# Variants of an antibody Fv against Krad_1407

The target was the UPF0102 protein Krad_1407 from Kineococcus radiotolerans.

Target sequence: MVHVRAKDAVGQYGERVAVRRLTEAGMTVLDRNWRCRSGEIDVVARDGDCLVVCEVKTRRSVSAGTALEAVTPQKLARLRRLTGEWLAAHPGVNPPRVRLDVVAVTVPERGPATVQHVAGVS

Starting Fv, with heavy (HC) and light (LC) chains each numbered sequentially: VH: QVQLVQSGAEVKKPGASVKVSCKASGYTFTDYFMHWVRQAPGQGLEWMGYINPSLGLTSYHQNFKDRVTMTRDTSISTAYMELSRLRSDDTAVYYCARFEIGKPFSGALDIWGQGTTVTVSS VL: DIVMSQSPSSLSASVGDRVTITCKSSQSITSSDGSDNYLAWYQQKPGKSPKLLIYWGSTRASGVPDRFSGSGSGTDFTLTISSLQPEDFATYYCQQYYKLVTFGQGTKLEIK

Backbone model:
Amino acid sequence: MVHVRAKDAVGQYGERVAVRRLTEAGMTVLDRNWRCRSGEIDVVARDGDCLVVCEVKTRRSVSAGTALEAVTPQKLARLRRLTGEWLAAHPGVNPPRVRLDVVAVTVPERGPATVQHVAGVS
Amino acid sequence: QVQLVQSGAEVKKPGASVKVSCKASGYTFTDYFMHWVRQAPGQGLEWMGYINPSLGLTSYHQNFKDRVTMTRDTSISTAYMELSRLRSDDTAVYYCARFEIGKPFSGALDIWGQGTTVTVSS
Amino acid sequence: DIVMSQSPSSLSASVGDRVTITCKSSQSITSSDGSDNYLAWYQQKPGKSPKLLIYWGSTRASGVPDRFSGSGSGTDFTLTISSLQPEDFATYYCQQYYKLVTFGQGTKLEIK
């Protein structure tokens, strides 16, 4: 069933752009779109000794400029809980550091996608 | 016993493409990353990239990203590396190598294929 | 890329000798708490695939003799062979896996 493909297509493009940005920064992508009862993690990656749990936000355009949305305490708590669930499901993974990142991808009507990567939002 | 068996030697003309296969046995193919490394005659080891066979995700070294494609067929536990627009300096032995599982975040390559010699000559 | 520089590029030695090969990275490949080194060593004989010797800087891979040891931290790493055997004459490579993968240029160890 393809009931949301048009919206999924932009989100899928945004996620591919984000993954490319992370790998170009030297990260190794370990997992994508991982689900558990508590929700979904968009990207799990390794950056040196750090496990990075990354949320990807895709939007069509920015009218007057770009404002990175603040990460609420509730969103941070959710991401931390999902990180714990992912680690429990992957018992061979023992990272000395864990980091939460956000990647915002803007897909304008004209021109190339733009990417804002905020490392360590917690 | 864990084993990686690669396809046989290839002789190609400049401008052609080559596709090397790497068949895994003795372990769960999708649990391990597959890396590709080449070695020109008399030269050292050059990392080309990897594929995560579970997700089909790849990361390519900058020197190859425009010409290399790494794929896999999980039904026959086989990874592939295709290099296009071949040049004489692509003459090398091409290896597949498995990422060792035991310590997370390891990029140590514990099992190597026998190598595939690719010769590019006019 | 994290550049890995080996020295020496070649080395002549006799059976029974103690040899040391060094590897220097362009940036630290040690974890932030200092406990883990993202460094591996490989041995390659002519016409053969590389063989993993050492990973995590100092952990011997299964089946690797005690005469091989790895040490170092930060940017400076050493492979030591305490008493050379005839089968140890080969080329040795270091490899970082802190960010993606890069190999050193290799050190060829020859019979004197």
């Amino acid at each position: 069933m393809v009931h949301v493909r048009a919206k999924d297509a932009v989100g899928q493009y945004g996620e591919r752009v984000a993954v490319r940005r992370l790998t170009e920064a030297g990260m190794t992508v370990l997992d994508r779109n991982w689900r558990c009862r508590s929700g979904e993690i968009d990207v799990v990656a390794r950056d040196g000794d750090c496990l990075v749990v990354c949320e990807v936000k895709t939007r069509r355009s920015v009218s007057a400029g770009t404002a990175l949305e603040a990460v609420t305490p509730q969103k941070l708590a959710r991401l931390r809980r999902l990180t714990g669930e992912w680690l429990a499901a992957h018992p061979g993974v023992n990272p000395p550091r864990v980091r939460l990142d956000v990647v915002a991808v803007t897909v304008p009507e004209r021109g190339p996608a733009t990417v804002q990567h905020v490392a360590g939002v917690s | 016993q864990v084993q990686l068996v690669q396809s046989g030697a290839e002789v190609k003309k400049p401008g052609a493409s080559v596709k090397v296969s790497c068949k895994a046995s003795g372990y769960t193919f999708t649990d391990y990353f597959m890396h590709w490394v080449r070695q020109a005659p008399g030269q050292g080891l050059e990392w080309m990239g990897y594929i995560n066979p579970s997700l089909g995700l790849t990361s390519y070294h900058q020197n190859f990203k425009d010409r290399v494609t790494m794929t896999r067929d999980t039904s026959i536990s086989t990874a592939y590396m295709e290099l296009s627009r071949l040049r004489s300096d692509d003459t090398a032995v091409y290896y597949c190598a498995r990422f060792e599982i035991g310590k997370p975040f390891s990029g140590a390559l514990d099992i190597w294929g026998q190598g595939t010699t690719v010769t590019v000559s006019s | 890329d994290i550049v890995m520089s080996q020295s020496p590029s070649s080395l002549s030695a006799s059976v029974g000798d103690r040899v040391t090969i060094t590897c220097k990275s362009s940036q630290s490949i040690t974890s932030s708490d200092g406990s883990d080194n993202y460094l591996a060593w490989y041995q390659q004989k002519p016409g053969k695939s590389p063989k993993l010797l050492i990973y995590w800087g100092s952990t011997r891979a299964s089946g690797v003799p005690d005469r091989f040891s790895g040490s170092g931290s930060g940017t400076d790493f050493t492979l030591t062979i305490s008493s050379l055997q005839p089968e140890d004459f080969a080329t040795y490579y270091c490899q970082q896996y802190y960010k993606l993968v890069t190999f050193g240029q290799g050190t060829k160890l020859e019979i004197k």

All structures and binding outcomes here were predicted from computed complexes, not measured.

## Design 1: HC L57->A + HC E100->L + LC K99->Y

These mutations shortened a leucine in CDR-H2 and removed charges from CDR-H3 and CDR-L3. The starting Fv had no reliable placement on the target, so the original contacts were unknown. Predicted binding was weaker. The variant could not be placed reliably either, leaving no structural explanation.

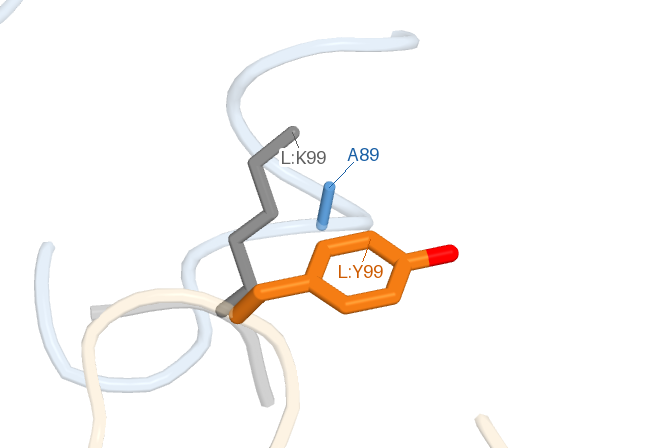
LC K99->Y near target A89, with the old binder overlaid on the new pose, the old side chain gray, the new one orange and the target blue. Throughout, dashed lines are the polar contacts of just the one model drawn; the description keeps to bonds found in a majority of the models.

## Design 2: LC Y98->Q

In CDR-L3 of the starting Fv, glutamine replaced a tyrosine whose contacts were likewise unknown. The mutation was expected to hurt. The aromatic ring may have been useful, but the pose remained too uncertain to show how.

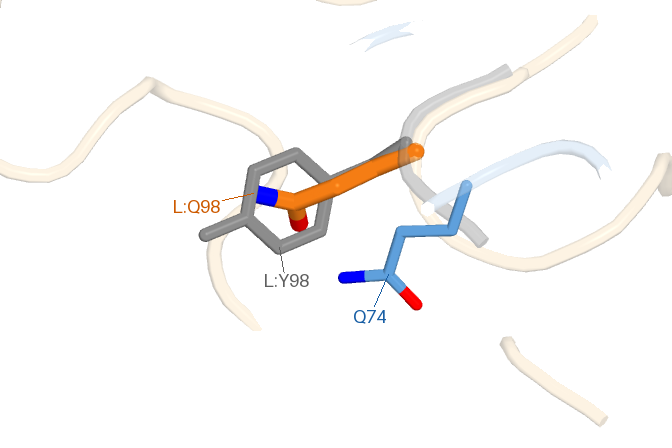
LC Y98->Q near target Q74, with the binders overlaid.

## Design 3: LC K99->R

This mutation kept the positive charge of LC K99, which had no assignable partner. It was predicted to be beneficial, and the variant became the working design. The Fv now took a defined pose, with LC R99 resting against target G26 and forming a salt bridge to target D47. Arginine's longer reach and broad guanidinium group probably suited that carboxylate better.

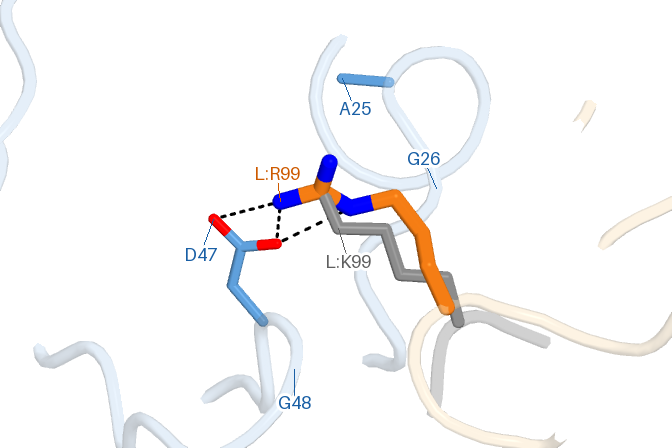
LC K99->R beside target A25, G26, D47 and G48.

## Design 4: HC L55->W + LC S31->H

Larger, ring-bearing side chains replaced HC L55, which lay against target D31, and LC S31 in CDR-L1, which touched target D49. Predicted binding was much weaker, and the pose became uncertain. Either ring could have crowded a close contact.

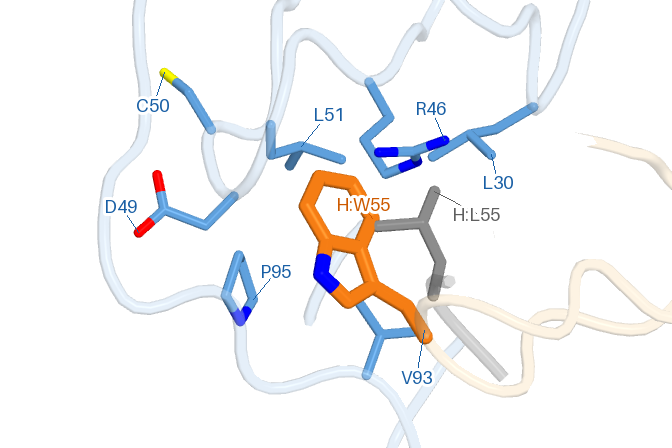
HC L55->W, overlaid in the new pose, with target residues including L30, R46 and V93.

## Design 5: LC R99->Y

Tyrosine replaced the arginine that contacted target G26 and paired with target D47. This single mutation was predicted to be strongly deleterious. No dependable pose remained. A neutral ring cannot form a salt bridge, which suggested that positive charge mattered here.

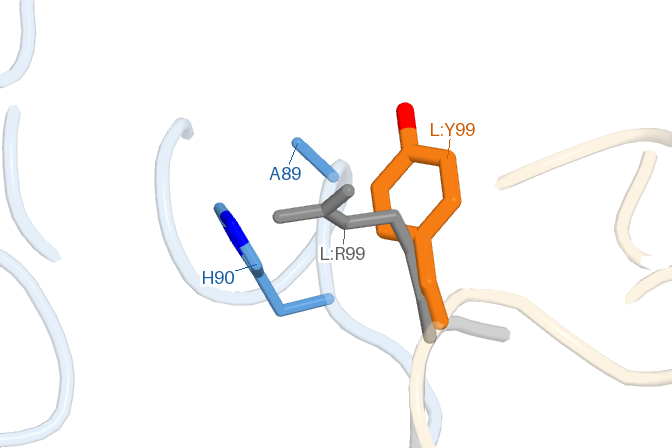
LC R99->Y, overlaid in the new pose, near target A89 and H90.

## Design 6: HC F105->N + LC S32->K + LC L100->Y

HC F105 in CDR-H3 had nestled among target R46, D49, C50, L51, V93 and P95. LC S32 had hydrogen-bonded to target D49 and R97, and LC L100 had touched target G26. Together the mutations were expected to hurt severely, and the Fv lost its defined placement. Lost aromatic packing and disrupted hydrogen bonds were both plausible causes, but could not be separated.

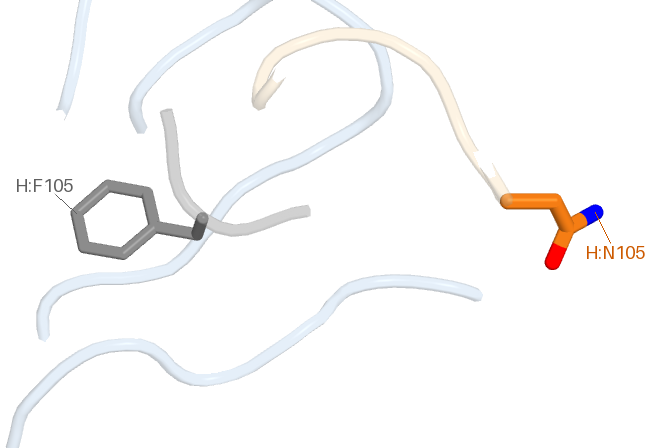
HC F105->N in overlay, with no target residue near enough to draw.

## Design 7: HC T58->A + LC R99->K + LC L100->N

HC T58 in CDR-H2 had grazed target T23. Both LC residues had contacted target G26, and LC R99 had also paired with target D47. Predicted binding was stronger, and all three mutations entered the working design.

LC K99 kept the salt bridge, LC N100 only brushed target G26, and HC A58 had no consistent partner. Nearby, HC L55 took over from HC L57 in contacting target R32. These contacts did not clearly explain the gain, and no single mutation could be credited.

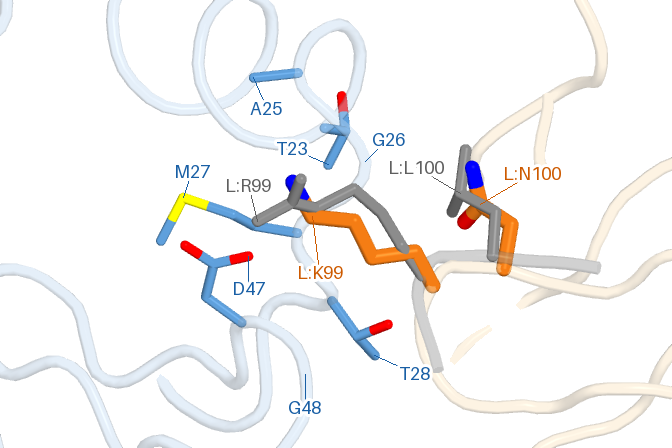
LC R99->K + LC L100->N with target residues including G26, M27 and D47.

## Design 8: HC F33->V + LC K99->L

HC F33 in CDR-H1 had leaned on target T28, while LC K99 had supplied the charge opposite target D47. The pair was predicted to be highly deleterious, and no reliable complex emerged. Leucine could not preserve the salt bridge, consistent with design 5, although the smaller valine may also have left a gap.

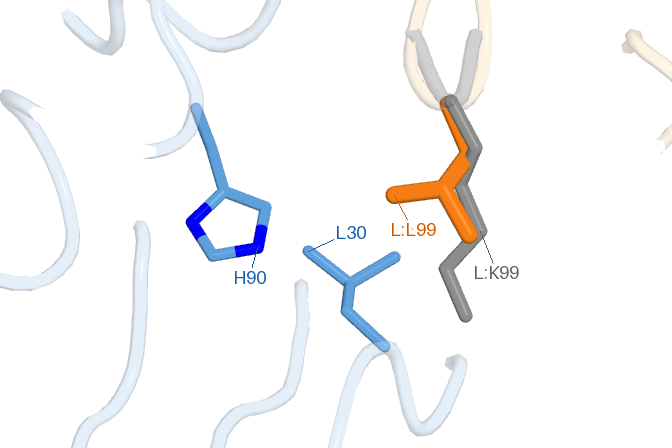
LC K99->L, overlaid in the new pose, near target L30 and H90.

## Design 9: HC G102->V + LC Y38->N

HC G102 in CDR-H3 had made glancing contact with target G92 and V93, and LC Y38 in CDR-L1 had lain against target R46 and D49. Predicted binding was far weaker, with the pose unresolved. Valine may have strained a loop that needed glycine's flexibility, or asparagine may have covered too little of the surface that tyrosine had.

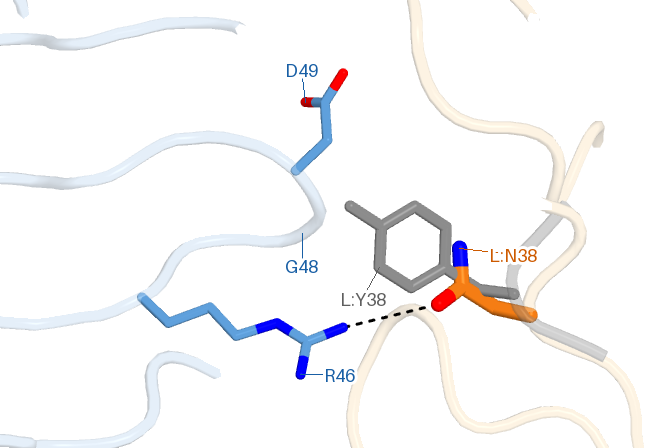
LC Y38->N with target R46, G48 and D49.

## Design 10: HC S54->R

Arginine replaced a CDR-H2 serine that had no lasting contact with the target. The mutation was predicted to be about neutral and was not kept. HC R54 formed a salt bridge with target D31 and a hydrogen bond to the backbone of target L30. Among other shifts, however, HC F105 lost contact with target D49, C50 and V93, so gains and losses may have cancelled.

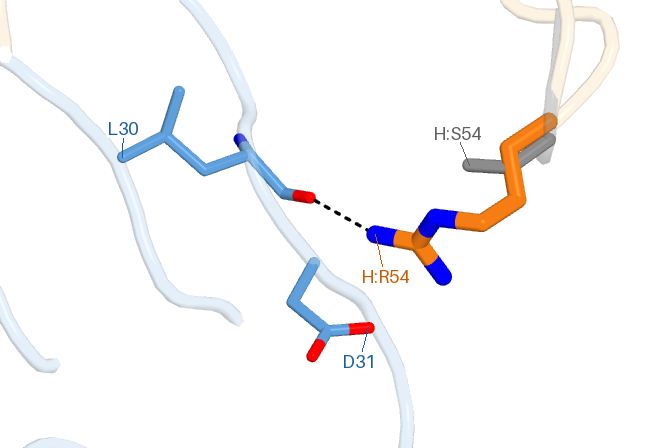
HC S54->R beside target L30 and D31.

## Design 11: HC S54->R + LC K99->R

Arginines replaced both the unengaged HC S54 and LC K99, the partner of target D47. The combination was expected to help and became the working design. HC R54 again reached target L30 and D31, while LC R99 maintained the salt bridge, and this time HC F105 kept its contacts. Comparison with design 10 pointed to arginine over lysine at LC 99, as in design 3, perhaps for its better pairing geometry.

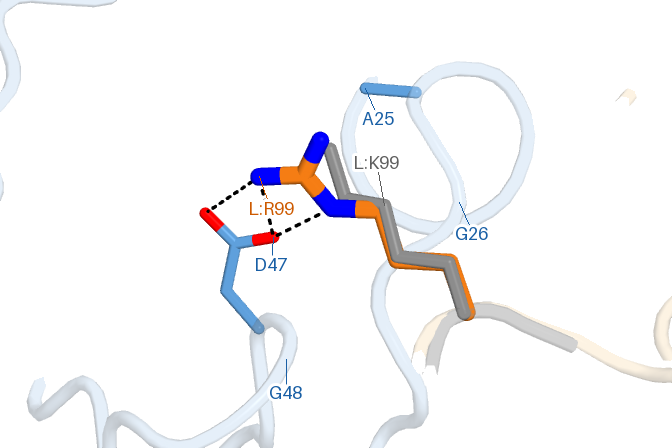
LC K99->R with target A25, G26, D47 and G48.

## Design 12: HC L57->M + HC P104->D

HC L57 had contacted target V19 and V29. HC P104 in CDR-H3 had sat against target L30 and V93, with a backbone hydrogen bond to target R46. The mutations were predicted to be deleterious.

HC M57 retained both valine contacts, whereas HC D104 traded proline's interactions for a backbone hydrogen bond to target G92. HC F105 also drew away from target D49 and C50. Placing a charge beside hydrophobic residues, while losing proline's rigidity, seemed the likelier cause, though it was not tested alone.

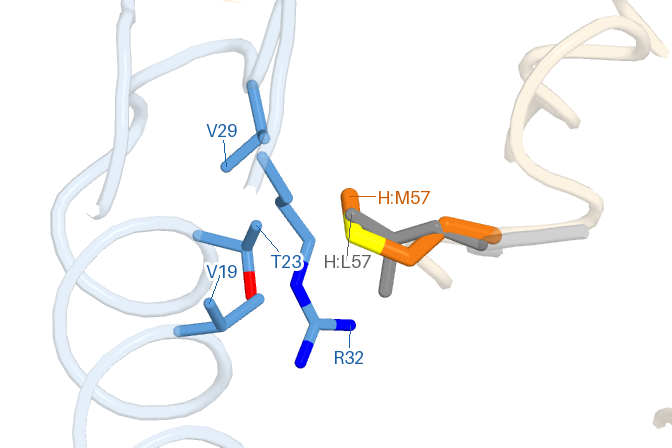
HC L57->M among target V19, T23, V29 and R32.

## Design 13: HC L57->E + HC A58->T

Glutamate replaced the leucine beside target V19 and V29, and threonine returned to HC 58, where alanine had no stable contact. Predicted binding was stronger, so both joined the working design.

HC E57 touched target V19 and R32 and formed a salt bridge with the latter, while HC T58 only skimmed target T23. The new charge pair plausibly outweighed the contacts lost between LC Y38 and target R46 and between LC Y98 and target D49, although threonine's share was unknown.

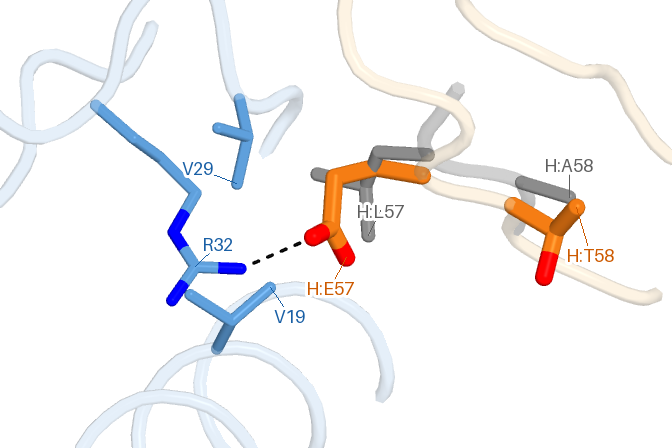
HC L57->E + HC A58->T near target V19, V29 and R32.

## Design 14: HC R54->S + HC E57->F + LC S32->P

HC R54 and HC E57 had paired with target D31 and R32, respectively, and LC S32 had hydrogen-bonded to target D49 and R97. This set was expected to hurt greatly, and it left no trustworthy pose. Removing both CDR-H2 charges could have been responsible, as could proline, which lacks serine's hydroxyl and backbone NH.

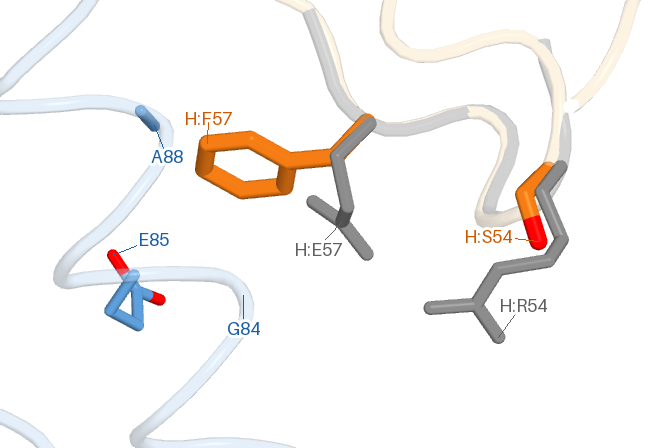
HC E57->F + HC R54->S, overlaid in the new pose, near target G84, E85 and A88.

## Design 15: HC E57->A + HC K103->Y

HC E57 had engaged target V19 and R32, whereas HC K103 in CDR-H3 had scarcely reached target G92. Predicted binding was much weaker, and the placement became unreliable. Alanine could not pair with target R32, but a bulky tyrosine might also have disturbed CDR-H3.

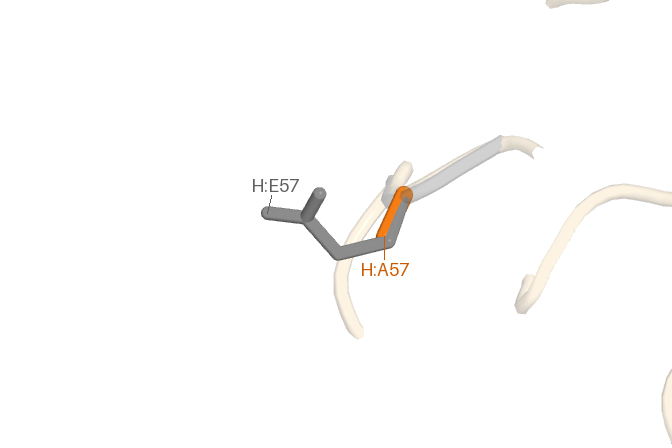
HC E57->A in overlay, with no target residue within drawing range.

## The final design

Design 13 ranked best overall, with far stronger predicted binding than the start and a confidently modeled interface. Its net mutations were HC S54->R + HC L57->E + LC K99->R + LC L100->N.

Final sequence: VH: QVQLVQSGAEVKKPGASVKVSCKASGYTFTDYFMHWVRQAPGQGLEWMGYINPRLGETSYHQNFKDRVTMTRDTSISTAYMELSRLRSDDTAVYYCARFEIGKPFSGALDIWGQGTTVTVSS VL: DIVMSQSPSSLSASVGDRVTITCKSSQSITSSDGSDNYLAWYQQKPGKSPKLLIYWGSTRASGVPDRFSGSGSGTDFTLTISSLQPEDFATYYCQQYYRNVTFGQGTKLEIK

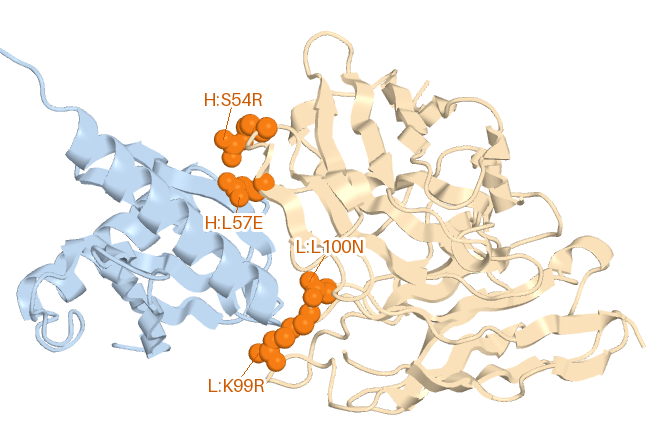
The final complex, with the target pale blue, the binder pale orange and side chains that differ from the start as orange spheres.

## What the predictions favored against this target

The clearest preference was for a positive side chain at LC 99, opposite target D47, with arginine ahead of lysine. The predictions also favored complementary charges in CDR-H2, with HC R54 facing target D31 and HC E57 facing target R32. That evidence was less direct, since the arginine was neutral alone and the glutamate was never isolated.

In CDR-H3, the rigid HC P104 and aromatic HC F105 covered a largely hydrophobic patch around target L30, L51, V93 and P95, with HC F33 nearby on target T28 and L30. The small, polar LC S32 and the tyrosines LC Y38, Y97 and Y98 held the target stretch from R46 to D49 through hydrogen bonds and packing.

Single mutations argued against tyrosine at LC 99 and glutamine at LC 98. Combined mutations warned more tentatively against shrinking the interface aromatics, placing an acid at HC 104, removing the CDR-H2 charges, or adding bulk at HC 55, HC 102, LC 31 and LC 32.